# Side-chain preferences of a nanobody modelled against the regulator R00410

The target is R00410, an uncharacterized helix-turn-helix transcriptional regulator from Rhizobium meliloti.

Its sequence, which may represent a single domain, is: MIENKKKPNPIDIHVGSRIRLRRTMLGMSQEKLGESLGITFQQIQKYEKGTNRVGASRLQNISQILNVPVSFFFEDAPGDGGGTGPGMAEASSSNYVVDFLSSSEGLQLNRAFVKISDPKVRRKLVDLVKALAAEAESE

The starting binder is a nanobody (VHH) with the sequence: EVQLVESGGGLVQPGRSLTLSCAASGSITEDNIMGWYRQAPGKQRELVAAILRRLTIYADSVKGRFTISRDNAKNSIYLQMNSLRPEDTALYYCARAKDDDGSAFYWGQGTQVTVSS

In silico complex, binder last:
Amino acid sequence: MIENKKKPNPIDIHVGSRIRLRRTMLGMSQEKLGESLGITFQQIQKYEKGTNRVGASRLQNISQILNVPVSFFFEDAPGDGGGTGPGMAEASSSNYVVDFLSSSEGLQLNRAFVKISDPKVRRKLVDLVKALAAEAESE
Amino acid sequence: EVQLVESGGGLVQPGRSLTLSCAASGSITEDNIMGWYRQAPGKQRELVAAILRRLTIYADSVKGRFTISRDNAKNSIYLQMNSLRPEDTALYYCARAKDDDGSAFYWGQGTQVTVSS
């Protein structure tokens, strides 16, 4: 029988994709990265596909090997334009997006947004929200 | 076998813009890692920009000035280069990773970009 499809967490897929992108651009094989971490290249493949979650200490080791800050792996993540440190943010960053999407306010916003059929208007609204969010972060 | 053909290079004045194109002979998908590298005379080839799905990486020296994009329907990637500087003068190569391993790339022949007054 075909098993139920696993649904990797979107943030784990994102982190894995950034690991893959950085590693590949350095010309480093999955096997070499695995050797540096003391794990198999199959485990690296699962991290890069997002089917295995990368723990915080492992992600810090990866960042050192790939010569990027840990925040690199969270850049362009859904709902976040900047990176965060490995300690305090790793447990909750994807949760706040899911929490908002499930909230009454999130639902109302999404229902109104989907009624806007003009893609130029949709894009302008997204740009406006990003600008306001960026201004709020600069406090 | 994948062949990559760059175009759009040329001689431009500082401060101007240029768009490079790279057409692939085989199908490309969002899961293919593709990018632009450049090599100035007497220097090592260096990463300029790369793309995987919607994720992008840029060299610090080009961030904010260059934009990589992909059009899967045209089997192509692009590099929009704004505010060009003489330091951007180089042979620009299109590259695609052969597989998930990332240890080997398909390379184009390169297109020359020269920025001078």
């Amino acid at each position: 029988m075909i098993e139920n499809k696993k649904k990797p967490n979107p943030i784990d897929i994102h982190v894995g994709s950034r690991i893959r992108l950085r590693r590949t651009m350095l010309g480093m094989s999955q096997e070499k990265l695995g050797e540096s971490l003391g794990i198999t290249f199959q485990q690296i493949q699962k991290y890069e596909k997002g089917t295995n979650r990368v723990g915080a200490s492992r992600l810090q080791n990866i960042s050192q090997i790939l010569n990027v800050p840990v925040s690199f792996f969270f850049e362009d993540a859904p709902g976040d334009g900047g990176g965060t440190g490995p300690g305090m943010a790793e447990a909750s960053s994807s949760n706040y997006v899911v929490d908002f999407l499930s909230s009454s306010e999130g639902l109302q916003l999404n229902r109104a947004f989907v009624k806007i059929s003009d893609p130029k208007v949709r894009r302008k609204l997204v740009d406006l929200v990003k600008a306001l969010a960026a201004e709020a972060e600069s406090e | 076998e994948v062949q990559l053909v760059e175009s759009g290079g040329g001689l431009v004045q500082p401060g101007r813009s240029l768009t490079l194109s790279c057409a692939a002979s085989g199908s490309i998908t969002e899961d293919n890692i593709m990018g632009w590298y450049r090599q100035a005379p007497g220097k090592q080839r260096e990463l300029v920009a790369a793309i995987l799905r919607r994720l992008t990486i840029y060299a610090d020296s080009v961030k904010g000035r260059f934009t990589i994009s992909r059009d899967n329907a045209k089997n192509s990637i692009y590099l929009q280069m704004n505010s060009l500087r003489p330091e951007d003068t180089a042979l620009y190569y299109c590259a695609r990773a052969k597989d998930d391993d990332g240890s080997a790339f398909y390379w184009g022949q390169g297109t020359q970009v020269t920025v001078s007054s």

Residues are numbered sequentially along each chain, without an antibody numbering scheme. The target site is largely helical, with a hydrophobic patch (L21, M25 and F72) among arginines R18, R20, R22 and R23. It extends through the G27–S29 loop to Q30 and includes another loop at D76–P78.

Initially, binder I33 of CDR1, L52 and I57 of CDR2, F105 of CDR3 and nearby framework residues cover the patch, while binder D100 and D101 make polar contacts with target R20, R23 and Q30. All structures and outcomes here are computed predictions, not laboratory measurements. Each mutant is compared with its parent, the best design so far, and its edits carry forward only if it ranks better.

## 1. I33F/L52T

The I33F/L52T mutant is predicted to bind worse. In the parent, binder I33 rests against target R20, L21, T24 and M25, and binder L52 against target S17, R20 and L21. The mutant cannot be placed reliably, so the effects of the bulkier ring and the smaller, polar threonine remain unresolved.

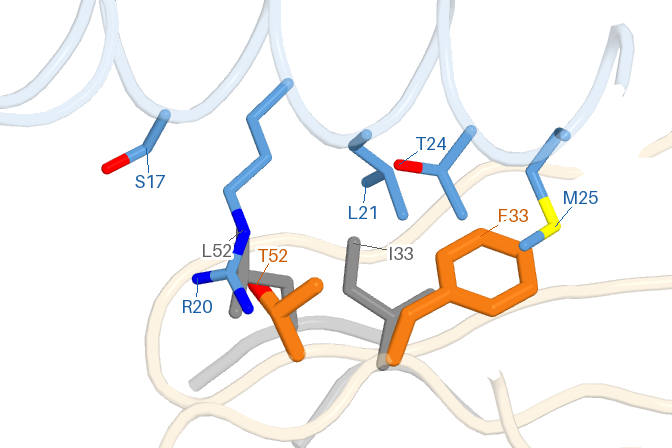
I33F/L52T laid onto the parent's pose, with old side chains in gray, new ones in orange and target S17, R20, L21, T24 and M25 in blue. In every panel, a dashed line is a polar contact in that particular model; only those that persist from model to model count as bonds in the text.

## 2. L52G/D100E

For L52G/D100E, the predicted effect is negative. Glycine removes the binder side chain covering target S17, R20 and L21, while glutamate lengthens the acid that pairs with target R20. Lost packing is a plausible cause, but the edits come together and yield no dependable pose.

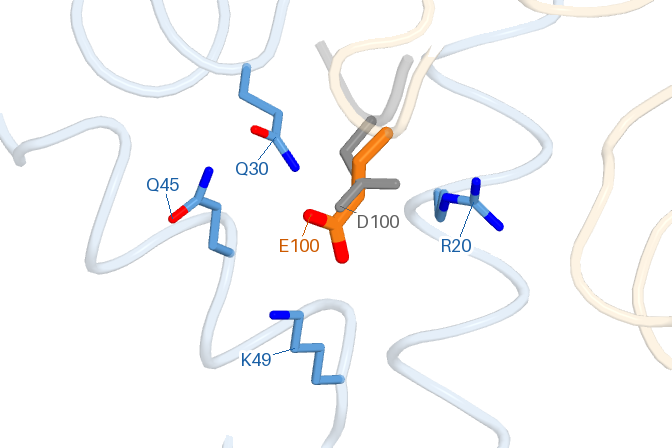
D100E with target R20, Q30, Q45 and K49.

## 3. L52M

L52M ranks about level with the parent. Methionine meets target S17, R20 and L21 just as leucine does, suggesting that a flexible hydrophobic chain of similar size can fill this space.

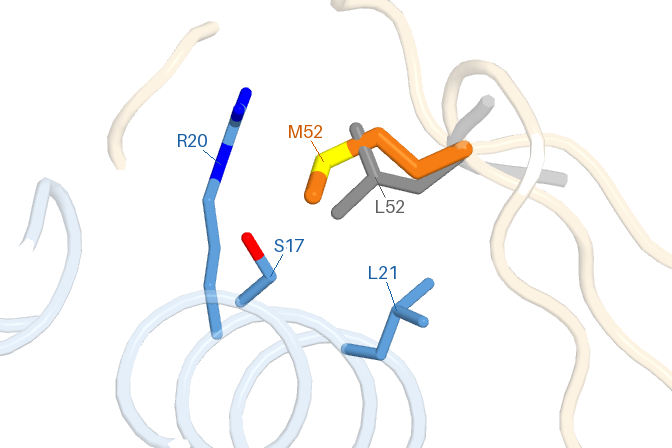
L52M beside target S17, R20 and L21.

## 4. I57E

I57E is predicted to bind more tightly and becomes the parent. Isoleucine lies against target L21 and F72, whereas glutamate contacts M25 and F72 and forms a salt bridge with R22. The gain probably reflects a side chain suited to the edge of the patch, with a nonpolar stem and a charged tip. Elsewhere, binder L55 gains contact with target R18, and binder Y37 loses its packing against target M25.

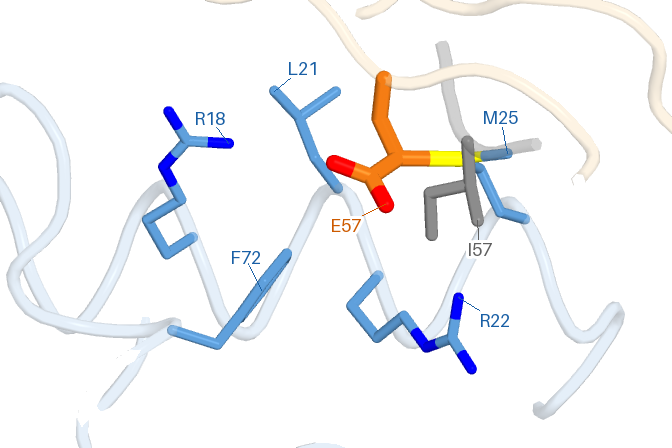
I57E among target R18, L21, R22, M25 and F72.

## 5. I51L

With I51L, predicted binding is essentially unchanged. Either isomer only grazes target L21, so moving the branch point at this CDR2 position alters little at the interface.

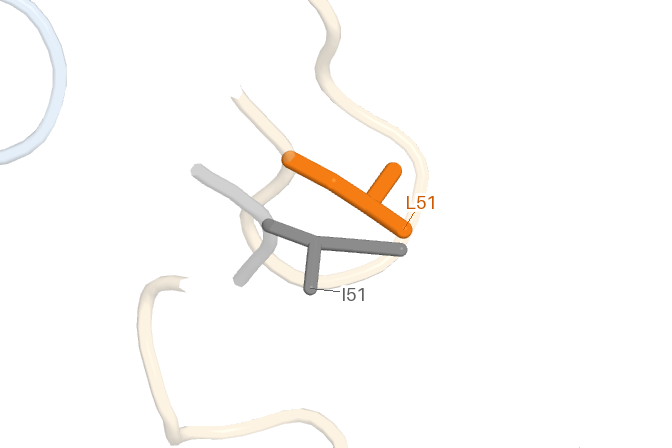
I51L, with no target residue near enough to be drawn.

## 6. E30I

The predicted effect of E30I is neutral. Neither residue keeps a steady hold on the target from this CDR1 position, which may explain why removing the charge matters so little.

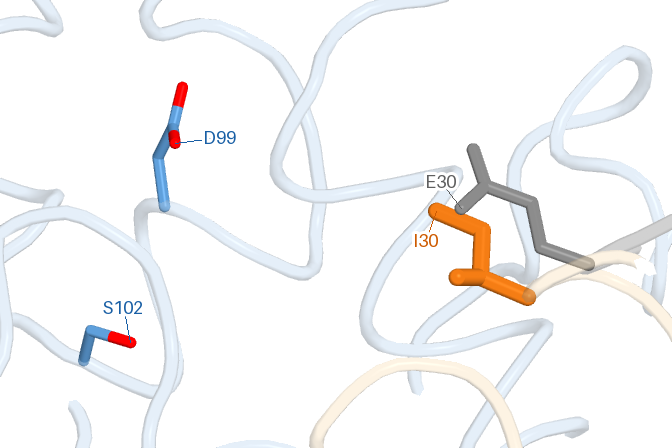
E30I with the target's D99 and S102.

## 7. T56M

T56M leaves the ranking much as it is. Threonine only brushes target R18 and L21, while methionine hydrogen-bonds to R18 through the binder backbone. Such a bond makes no direct use of the longer side chain and brings no evident advantage here.

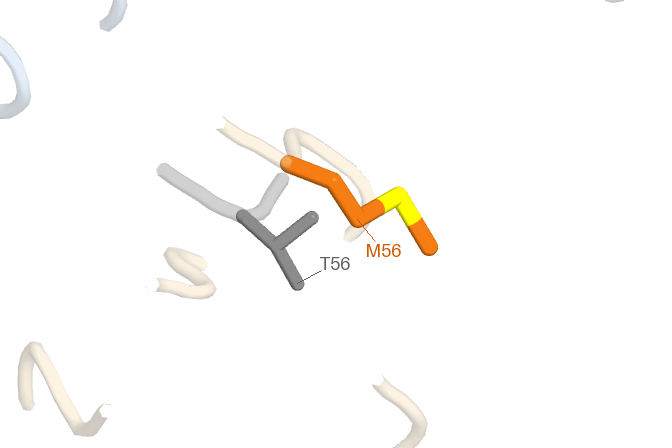
T56M, with no target residue within drawing range.

## 8. D101Y

D101Y is expected to enhance affinity greatly and is carried forward alongside I57E. The parent's aspartate shares a backbone-to-backbone hydrogen bond with target Q30, and tyrosine keeps it while also packing against Q30. Further along CDR3, the backbone of binder G102 now bonds to target R23, and binder S103 settles against target G27. The broad aromatic side chain appears both to add contact surface and to help seat the loop.

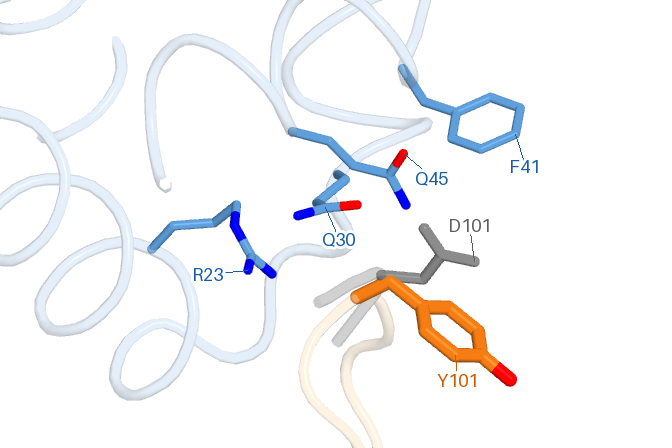
D101Y with target R23, Q30, F41 and Q45.

## 9. G102P/F105I

The G102P/F105I mutant ranks far worse. Binder G102 loses its backbone bond to target R23, binder F105 loses its packing against target T24 and M25, and neither replacement makes steady contact. Backbone bonds from binder D100 and Y101 to the target also disappear, although binder D99 now pairs with target R20 and binder Y101 touches target F41. Proline restricts the backbone and isoleucine offers less surface than phenylalanine, so either edit could unseat CDR3.

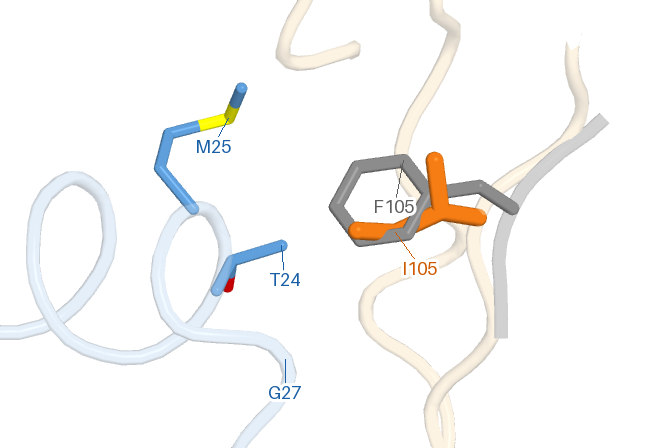
F105I beside target T24, M25 and G27.

## 10. E57M/Y101D

Together, E57M/Y101D are expected to reduce affinity sharply. Methionine lies against target L21, R22, M25 and F72 but cannot retain glutamate's salt bridge with R22. Aspartate contacts target R23, S29 and the Q30 backbone, yet tyrosine's packing is lost, as are the contacts of binder G102 with target R23 and binder S103 with target G27. Both edits remove features associated with earlier gains, and their shares of the loss cannot be separated.

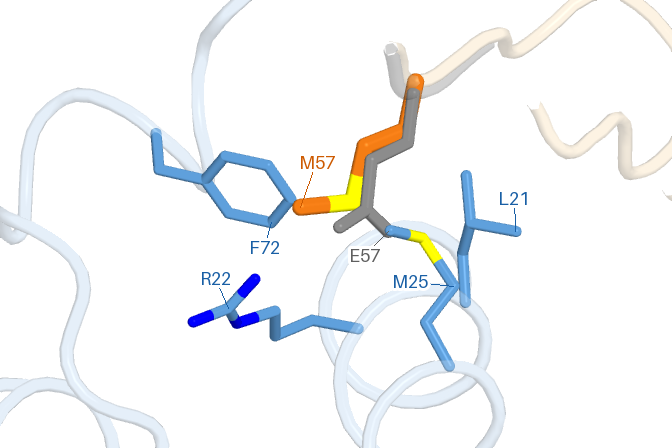
E57M with target L21, R22, M25 and F72, the old binder laid onto the new pose.

## 11. L55S

L55S is predicted to bind about as well as the parent. Leucine spans target H14, S17 and R18, whereas serine contacts only R18, with which it forms a hydrogen bond. Binder T56 and S103 gain bonds to target D76 and G27, respectively. Binder R53 loses its bond to target S17 but escapes the like charge of target R20. These changes may roughly cancel.

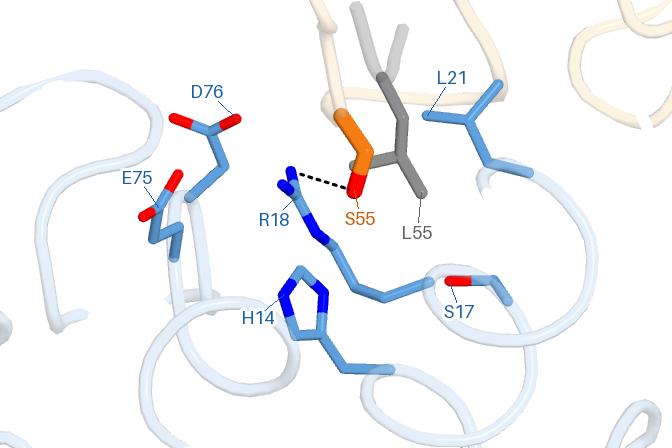
L55S with target H14, S17, R18, L21, E75 and D76.

## 12. L52I

L52I has a strongly negative predicted effect. Isoleucine keeps leucine's contacts with target R20 and L21 but loses S17. Since methionine is tolerated, branching next to the backbone may fit poorly against this helix. The contacts alone do not explain so large a loss, particularly as binder R53 also moves clear of target R20.

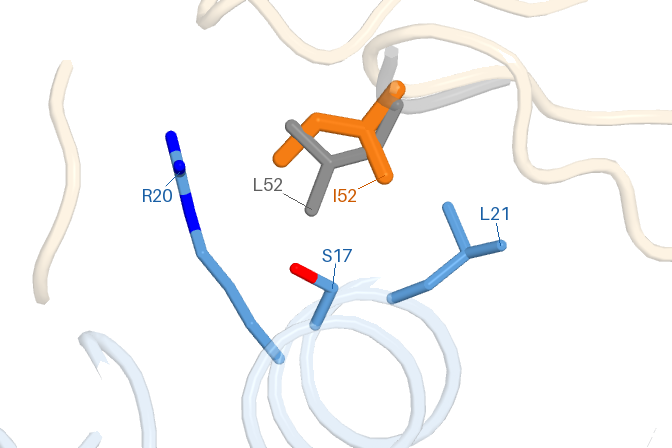
L52I with target S17, R20 and L21, the old binder laid onto the new pose.

## 13. L55A/T56S

The L55A/T56S mutant is predicted to bind better and becomes the parent. Alanine retains contact with target R18 while giving up H14 and S17, and serine preserves threonine's backbone bond to R18. Binder R54 now bonds to the backbone of target D76 and rests on P78, while binder R53 loses its bond to target S17 and its proximity to R20.

Smaller side chains may let CDR2 settle toward the target's D76–P78 loop, though neither edit can be credited alone. Relief of charge repulsion seems an insufficient explanation, because L55S provides it without a gain.

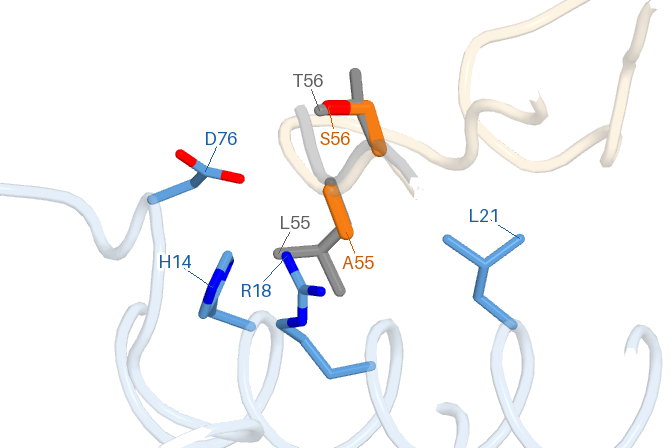
L55A/T56S with target H14, R18, L21 and D76, the old binder laid onto the new pose.

## 14. S103K

S103K is predicted to bind far more weakly. Serine fits against target T24 and G27 and bonds to the G27 backbone, whereas lysine merely skims S29. Binder G102 also loses its bond to target R23. Lysine is probably too long for this close approach, and its charge may be unwelcome on an arginine-rich surface.

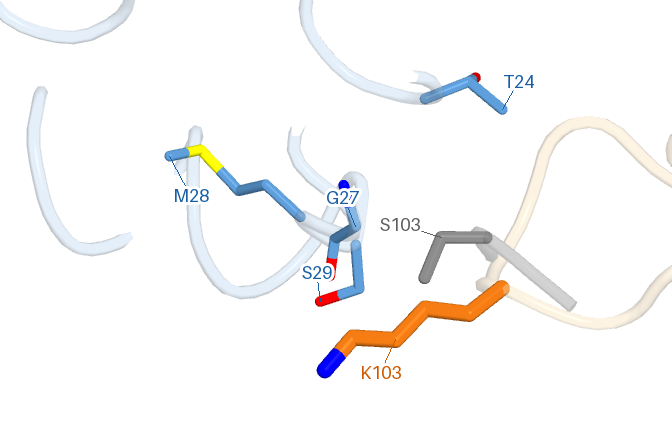
S103K near target T24, G27, M28 and S29.

## 15. Y101D

The reversion Y101D ranks worse. Aspartate gains a salt bridge with target R23 and contact with S29, but gives up tyrosine's packing against Q30. Binder G102 and S103 again lose their hold on target R23 and G27, respectively. A well-seated CDR3 therefore seems worth more here than an added charge pair.

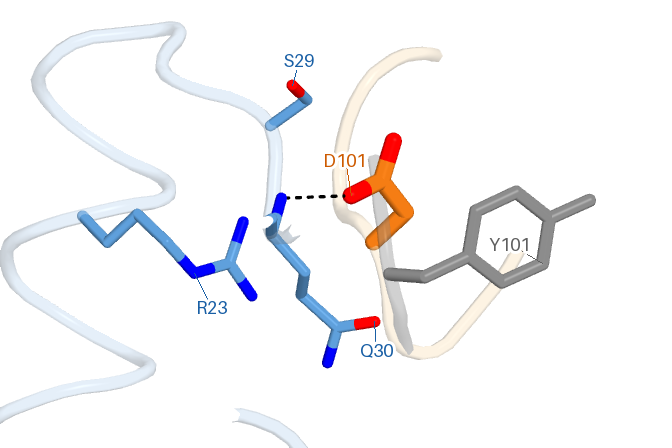
Y101D with target R23, S29 and Q30.

## 16. D100V

No appreciable change in affinity is expected from D100V. Like aspartate, valine rests on target R20 and bonds through its backbone to R23 and Q30. The negative charge appears dispensable in this parent.

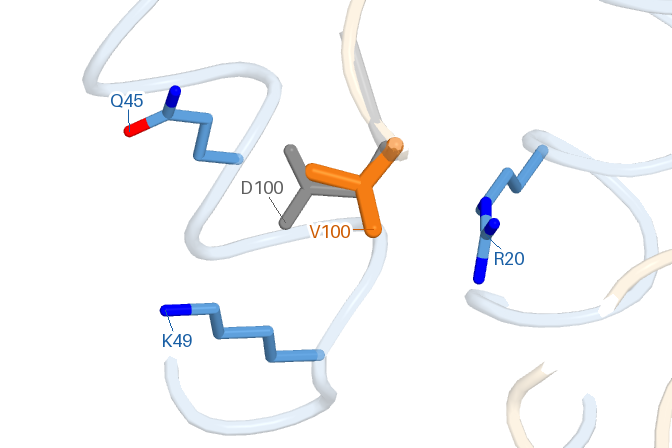
D100V with target R20, Q45 and K49.

## 17. D100E

D100E ranks about the same as the parent. Glutamate preserves the contacts with target R20, R23 and Q30 and adds a salt bridge with K49, whose benefit may be offset by the cost of desolvating and ordering the side chains. This tolerance points to L52G as the likelier liability in mutant 2, although the parents differ.

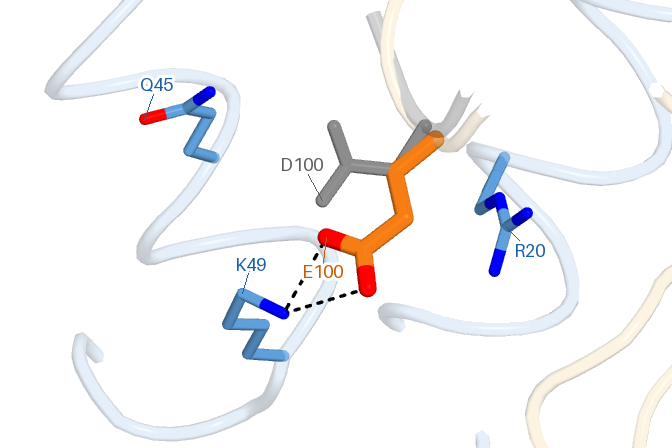
D100E with target R20, Q45 and K49.

## What the target favors

The best design overall is mutant 13, which carries L55A/T56S/I57E/D101Y relative to the start. It ranks far better than the starting nanobody, and its interface is predicted with moderate confidence.

Its sequence is: EVQLVESGGGLVQPGRSLTLSCAASGSITEDNIMGWYRQAPGKQRELVAAILRRASEYADSVKGRFTISRDNAKNSIYLQMNSLRPEDTALYYCARAKDDYGSAFYWGQGTQVTVSS

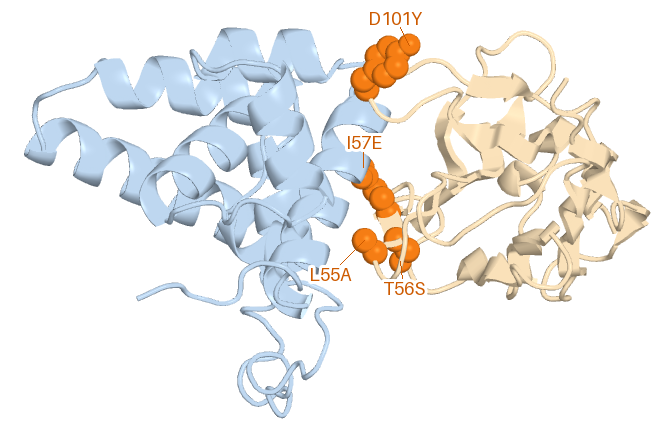
The whole final complex, with the target in pale blue, the binder in pale orange and side chains that differ from the start as orange spheres.

The predictions favor hydrophobic cover for target L21, T24 and M25, supplied by binder I33, L47, A50, L52 and F105. Binder position 52 accepts leucine or methionine but fares badly with isoleucine. Beside this core, glutamate is preferred at binder position 57, within reach of target R22, together with the small alanine and serine pair at binder positions 55 and 56.

In CDR3, the predictions favor binder Y101 against target Q30, followed by compact G102 and S103, which approach target R23 and G27. Binder position 100 seems to act largely through its backbone and accepts aspartate, glutamate or valine. Aspartate at 101, lysine at 103 and the G102P/F105I combination are best avoided, since each disrupts the modelled fit of this loop, even where a new salt bridge forms.